Designing an antibody against an HMA domain

The starting design is an antibody Fv set against a helix and the neighbouring loops and strand of an HMA domain-containing protein from Halalkalibacter.

Target: MKNVSLQVEKMSCGHCIPTVEEALMTVHGVIMVKGNENNDLVQVQYDETITDLYELQDAVRESGYLII

Starting design: VH: QVQLVQSGAEVKKPGSSVKVSCKASGYSFTKYLIHWVRQAPGQGLEWIGWIYPKNGNTEYNEKFKGKATITADESTNTAYMELSSLRSEDTAVYYCARLKTSSGNTYWGQGTLVTVSS VL: DIQMTQSPSTLSASVGDRVTITCRSSQSNENENIVDYREWYQQKPGKAPKLLIYKESKLASGVPARFSGSGSGTEFTLTISSLQPDDFATYYCFQTTVRYATFGQGTKVEVK

Predicted complex (target, then binder):
């Protein structure tokens, strides 16, 4: 079990964090996702025997947003 | 199935511009970054920049800011790179590529030779 | 902003040799919350680059098992355990964050 805090690049859209949360929840091995729209941080708890930070970062990118 | 097909070779004079096209097929064009990379004769690979076609966002290698402009056209599944104020040192093969590193799947265009000579 | 230094620039070797190529970045953006993507490419004259290693150490599909990658901190390496005739080529390291990317300057592996 690992926890990571992903800083999402601020964008002009009003729905960025829920979109990122949804994308991360689809990754096999993700246990919990909680985003904060005030600071654009997304907390992710995941099983490191199943997935890794590479896949989490790609999932965010494939939702149209960048990790900074 | 995934293919990136680039426009043909160009011969240009110094001071002019060139626009290279990269037509994508076999995948959802807007879901992946398109990278541009150049290779001058006998030299190494240089990353120019990328575009995210869904929203048009770009990032550039600092060396190429002001030199290269990367765009994409969703309606034709085509990415473009325009080089301005061409000089002889811009002579190179220019590649477009889809580089997705978490899956180990990469796809390269065939390259476009741009020759700048008087 | 990230500079990549690849060594050696040229390597003369014989079939059967163990070959190691090293790449060093000027900085690592990695921490407990971010990883950099680290890859190795092979290129032969007149052809586009071919991916060998991704995620620092994972072998790309169809790449022979004699190729391996590893890394630590700001350094990562490509190793060819027993050089074959098909392996005489130029090799590039590649590092990206989700925003920026950089190639090393390349290593030409030549027949001795």
């Amino acid at each position: 079990m690992k926890n990571v805090s992903l800083q999402v690049e601020k964008m002009s859209c009003g729905h960025c964090i829920p979109t990122v949360e949804e994308a991360l929840m689809t990754v096999h091995g993700v246990i919990m996702v909680k985003g904060n729209e005030n600071n654009d941080l997304v907390q992710v708890q995941y099983d490191e025997t199943i997935t890794d930070l590479y896949e989490l970062q790609d999932a965010v990118r494939e939702s149209g947003y960048l990790i900074i | 199935q995934v293919q990136l097909v680039q426009s043909g070779a160009e011969v240009k004079k110094p001071g002019s511009s060139v626009k290279v096209s990269c037509k994508a097929s076999g995948y959802s064009f807007t879901k992946y970054l398109i990278h541009w990379v150049r290779q001058a004769p006998g030299q190494g690979l240089e990353w120019i920049g990328w575009i995210y076609p869904k929203n048009g966002n770009t990032e550039y290698n600092e060396k190429f800011k002001g030199k290269a402009t990367i765009t994409a056209d969703e309606s034709t599944n085509t990415a473009y790179m325009e080089l301005s104020s061409l000089r002889s040192e811009d002579t190179a093969v220019y590649y477009c590529a889809r580089l997705k590193t978490s899956s180990g799947n990469t796809y390269w265009g065939q390259g476009t030779l741009v020759t700048v000579s008087s | 902003d990230i500079q990549m230094t690849q060594s050696p620039s040229t390597l003369s070797a014989s079939v059967g040799d163990r070959v190691t190529i090293t790449c060093r970045s000027s900085q690592s953006n990695e921490n407990e919350n971010i990883v950099d993507y680290r890859e190795w490419y092979q290129q032969k004259p007149g052809k586009a680059p071919k991916l060998l290693i991704y995620k620092e150490s994972k072998l790309a599909s169809g790449v022979p098992a004699r190729f391996s990658g590893s890394g630590s901190g700001t350094e990562f390496t490509l190793t060819i355990s027993s050089l074959q005739p098909d392996d005489f080529a130029t090799y590039y390291c590649f590092q990206t964050t989700v925003r920026y990317a950089t190639f090393g300057q390349g290593t030409k592996v030549e027949v001795k």

Binder residues carry H: for heavy or L: for light and are numbered sequentially along each chain; target residues have no prefix. The structures and changes in binding described here are all computed, and no measurement has confirmed them.

CDR-H3 and CDR-L1 meet the target's helix around Y54, Q57 and D58, with L:N33 reaching the strand at V4 and S5. L:K55 pairs with D52 and E55, H:L33 rests on R61, and CDR-H2 and CDR-L3 cover the loop from G64 to I67.

What happens with L:E32->T + L:R99->H? The candidate is inferior by the score. L:E32 only grazes V4 and L53, whereas L:R99, in CDR-L3, forms a salt bridge with E9 and lies against L66. The candidate has no reliable pose. Losing the positive charge is a plausible cause, but the mutations are not separated here.

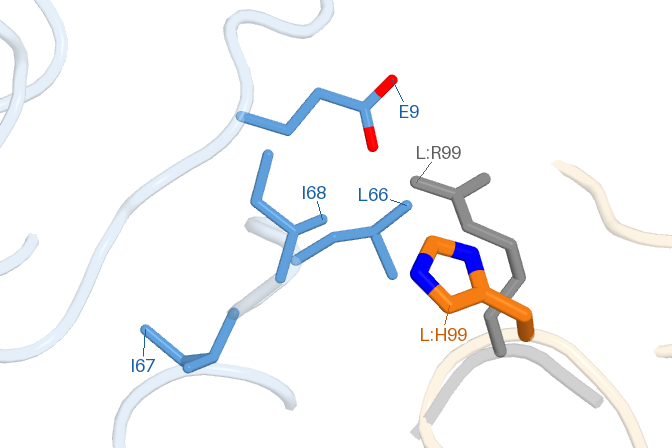
L:R99->H near E9, L66, I67 and I68, with the old side chain gray, the new one orange and target residues blue. Dashes in these pictures mark polar contacts in a single prediction; the text counts only contacts that most of the models share.

How does CDR-H3 take H:K100->L + H:T101->S? The pair is predicted to be harmless, with no real gain. Leucine gives up the lysine's salt bridges to D58 and E62, while position 101 trades a light touch on R61 for one on D58. Those bridges may be worth little, perhaps because water competes for the charges.

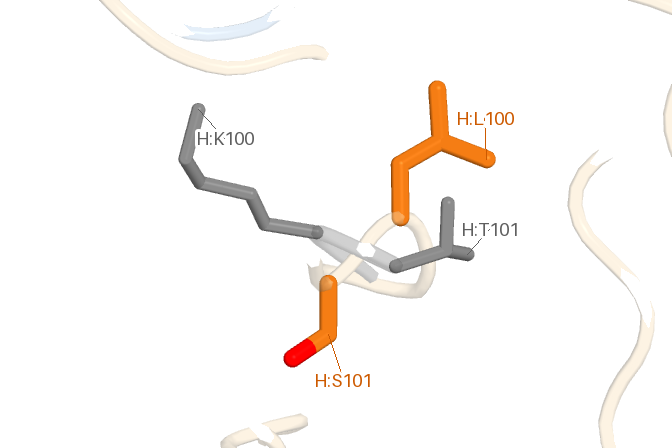
H:K100->L + H:T101->S, with the old binder laid onto the new pose and no target residue close enough to draw.

What about L:R99->E? The predicted effect is strongly negative, and no dependable pose emerges. An acid replaces the arginine that paired with E9, so attraction probably turns into repulsion.

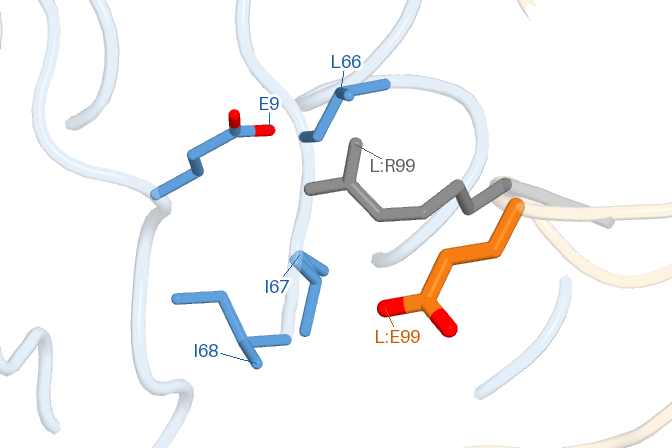
L:R99->E beside E9, L66, I67 and I68.

Does L:E30->N matter in CDR-L1? The score is essentially level, so the working design stays. Glutamate only brushes Y54 and asparagine makes no lasting contact, suggesting that this charge contributes little.

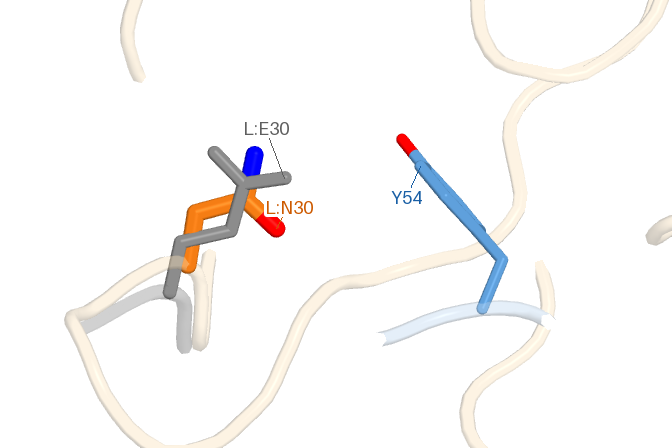
L:E30->N beside Y54.

Further along that loop, what does L:V35->P do? It is predicted to be very damaging. Valine sits against L53 and Y54, and its backbone hydrogen-bonds to Q57. Proline lacks a backbone NH and restricts the loop's shape, either of which could explain why the pose becomes uncertain.

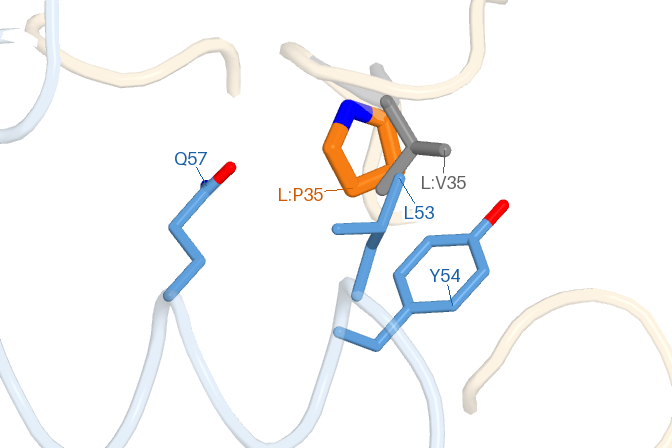
L:V35->P with L53, Y54 and Q57.

And L:E32->W? This candidate is far inferior by the score and cannot be placed with confidence. The glutamate's faint contacts with V4 and L53 hardly explain so large a loss; the bulky ring may crowd the target's strand or disturb CDR-L1.

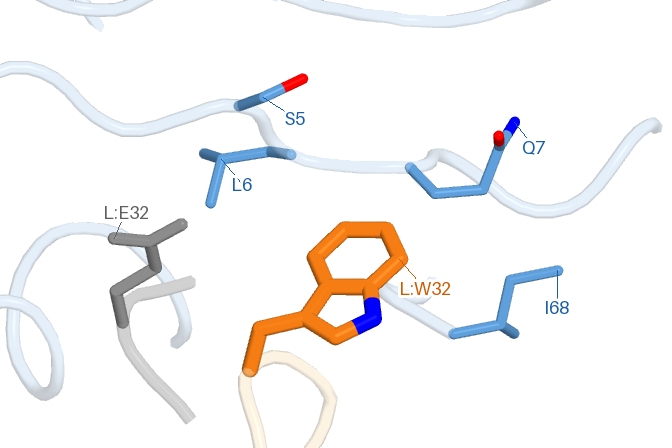
L:E32->W laid onto the earlier design's pose, near S5, L6, Q7 and I68.

Where does H:S102->Q + L:E32->D lead? The combination is predicted to be harmful. The CDR-H3 serine nestles against Y54 and D58, hydrogen-bonding to D58 through both backbone and side chain; the longer glutamine merely skims E55. Aspartate keeps a faint touch on L53, and L:I34 gains I68, but H:K100 now lies near the like-charged R61. Losing the D58 bonds seems the likeliest cost.

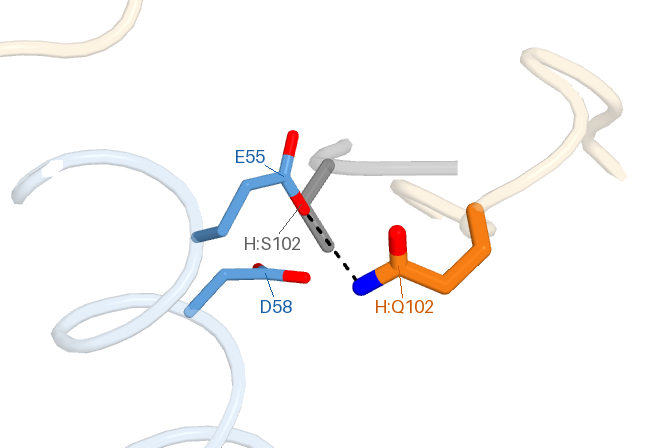
H:S102->Q near E55 and D58, with the old binder laid onto the new pose.

What follows from H:S102->M + L:Y37->L? The predicted effect is negative, with no trustworthy pose. L:Y37, in CDR-L1, lies on Y54 and D58 and hydrogen-bonds to Q57 and D58. Both mutations remove a hydroxyl facing this polar patch, so either could be responsible.

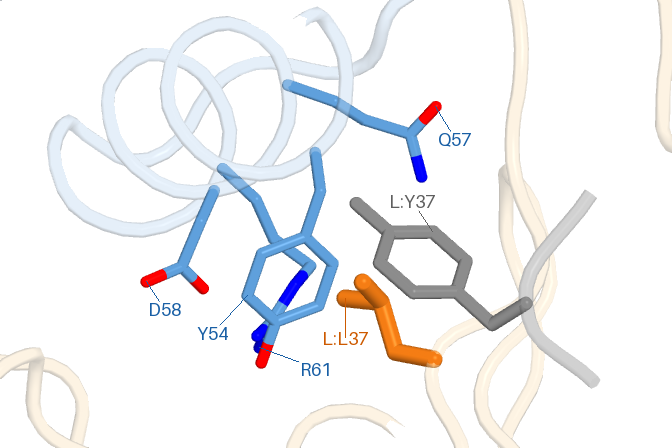
L:Y37->L with Y54, Q57, D58 and R61.

How does H:Y52->F + H:N57->R fare in CDR-H2? It is predicted to be advantageous and becomes the working design. Tyrosine rested on G64; phenylalanine covers E62, S63 and G64. Asparagine hardly reached M11, whereas arginine forms a salt bridge with E9, hydrogen-bonds to the G64 backbone and lies along L66. L:V98 also gains a backbone hydrogen bond to R61. Arginine's reach and charge appear well suited to this site, though the credit belongs to the pair.

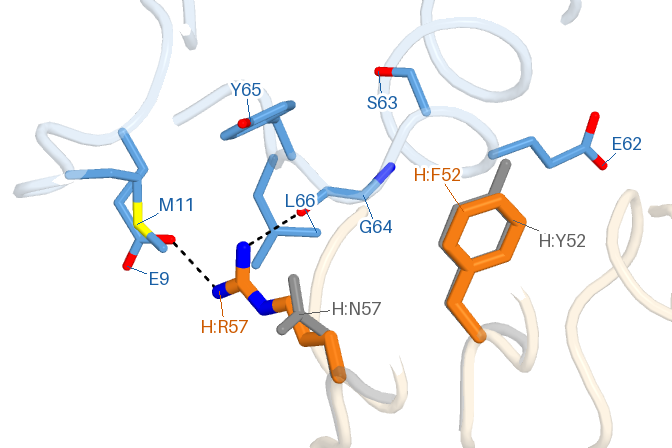
H:Y52->F + H:N57->R near E9, M11 and E62 through L66, with the old binder laid onto the new pose.

What comes of L:T96->S in CDR-L3? The candidate is superior by the score, and the mutation is carried forward. Threonine only grazed R61, and serine has no stable target contact, so the effect looks indirect. Nearby L:V98 shifts from I67 onto R61 and L66, while L:Y37 loses a hydrogen bond to the D58 backbone. Removing a methyl group may let the loop settle differently.

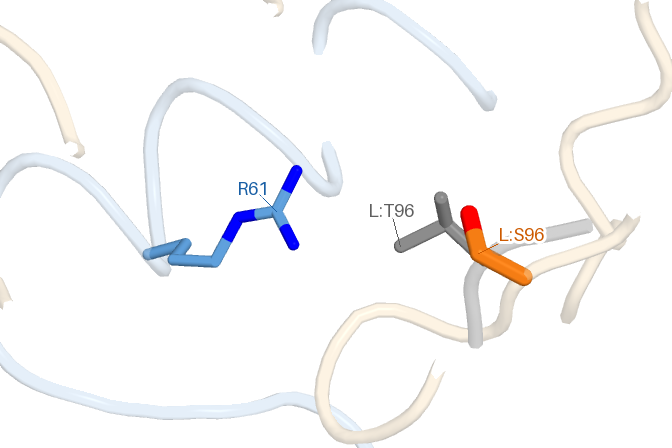
L:T96->S beside R61.

In the same loop, what does L:R99->F + L:A101->W bring? The pair is predicted to be severely harmful. Phenylalanine touches L66 and I68 but cannot keep the E9 salt bridge. Tryptophan brushes R61 and L66, where alanine made no regular contact. Despite some new heavy-chain contacts, H:L33 loses its packing on R61 and H:R57 comes off L66, suggesting a displaced interface.

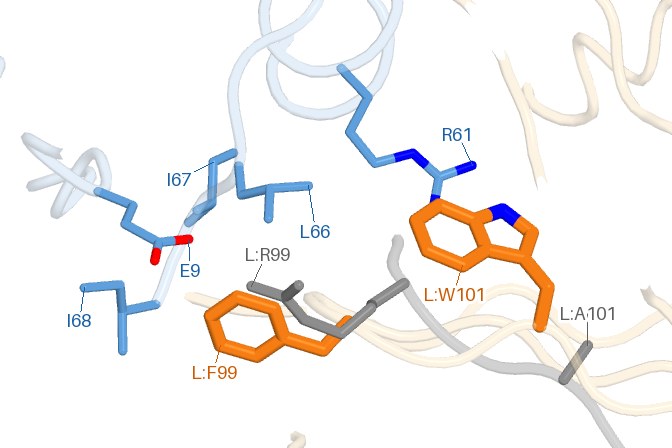
L:R99->F + L:A101->W with E9, R61, L66, I67 and I68.

How does H:S102->A + L:V35->F turn out? Its predicted effect is heavily negative, and the pose is unresolved. Alanine lacks the hydroxyl that bonds to D58, and phenylalanine may be too large for valine's place against L53 and Y54. Their shares of the loss are unknown.

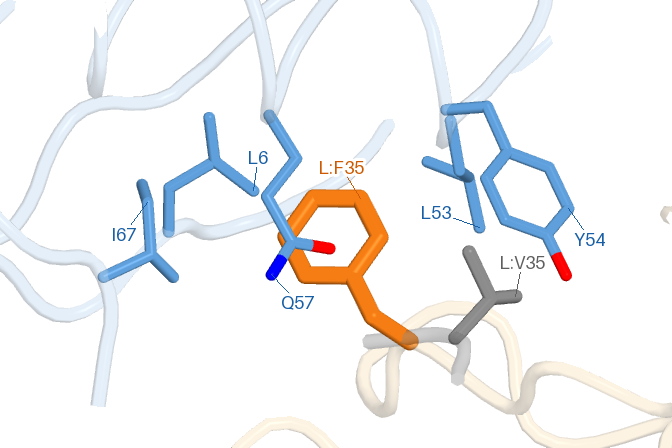
L:V35->F among L6, L53, Y54, Q57 and I67.

What does L:A101->W do alone? It is predicted to be highly damaging. The ring makes new contacts with R61 and L66, but H:L33 moves from R61 to E62, H:F52 leaves E62, and H:R57 loses its salt bridge to E9. The added bulk apparently pushes other residues off their partners.

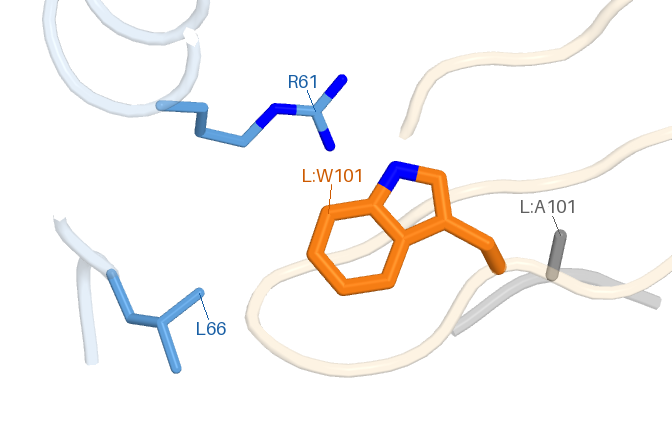
L:A101->W beside R61 and L66.

What about H:T101->K + L:I34->V? The pair is predicted to be tolerated, leaving the working design unchanged. Lysine, like threonine, only skims D58. In CDR-L1, isoleucine's packing on I67 and I68 gives way to valine's lighter touches on those residues, L53 and Q57. Both positions seem to have some latitude.

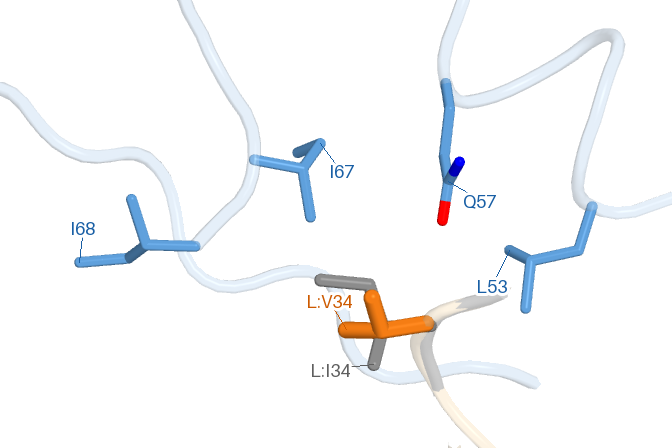
L:I34->V with L53, Q57, I67 and I68.

How does H:S103->Y + L:V35->F compare? It is greatly inferior by the score and yields no convincing pose. H:S103, in CDR-H3, has no persistent target contact, while L:V35 sits against the helix. This loss and the earlier one with L:V35->F point toward crowding there, although that mutation is never tested alone.

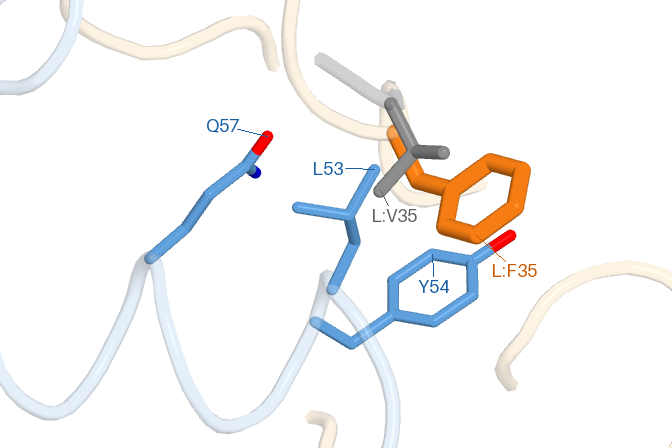
L:V35->F laid onto the earlier design's pose, with L53, Y54 and Q57.

And L:R99->F by itself? The mutation is predicted to be harmful. The ring rests on I68, giving up both E9 and L66. H:K31 gains contacts with R61 and E62, but L:V35 loses its backbone bond to Q57. Hydrophobic contact seems a poor substitute for arginine's charge and reach, even with H:R57 available to pair with E9.

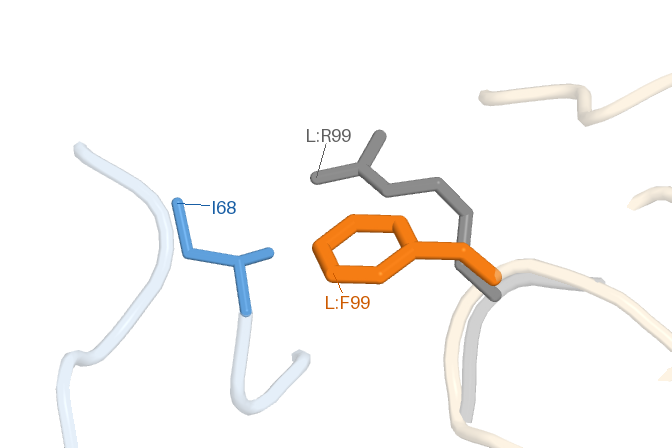
L:R99->F beside I68, with the old binder laid onto the new pose.

The best design overall carries H:Y52->F + H:N57->R + L:T96->S. It is far superior to the start by the score, and its interface is predicted with moderate confidence.

Final design: VH: QVQLVQSGAEVKKPGSSVKVSCKASGYSFTKYLIHWVRQAPGQGLEWIGWIFPKNGRTEYNEKFKGKATITADESTNTAYMELSSLRSEDTAVYYCARLKTSSGNTYWGQGTLVTVSS VL: DIQMTQSPSTLSASVGDRVTITCRSSQSNENENIVDYREWYQQKPGKAPKLLIYKESKLASGVPARFSGSGSGTEFTLTISSLQPDDFATYYCFQSTVRYATFGQGTKVEVK

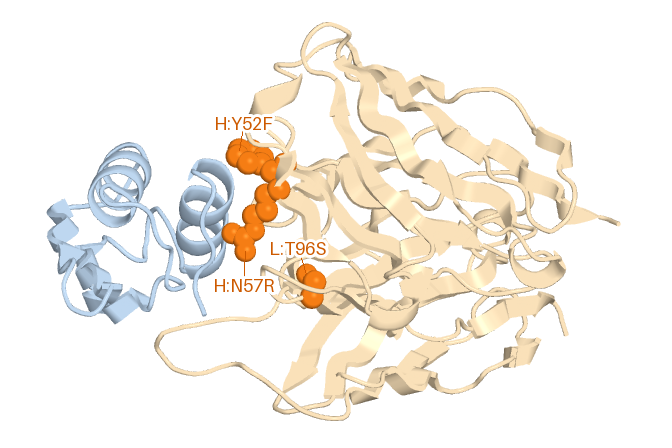
The final complex, with the target pale blue, the binder pale orange and side chains that differ from the start as orange spheres.

So what does this target want? Around E9 and L66, the predictions favor long, positive side chains: arginine at L:99, and arginine at H:57 together with phenylalanine at H:52, beside H:W50. On the helix they favor compact valine at L:35, with its backbone bond to Q57, and hydroxyls facing D58 from H:S102 and L:Y37, though those two are changed only alongside other mutations. Near R61 they favor small residues, serine at L:96 and alanine at L:101, which seem to leave room for L:V98 and H:L33.

The substitutions tried at L:30, L:34, H:100 and H:101 make little predicted difference. The predictions argue against an acid or an aromatic ring at L:99, proline and probably bulky rings at L:35, and tryptophan at L:32 or L:101.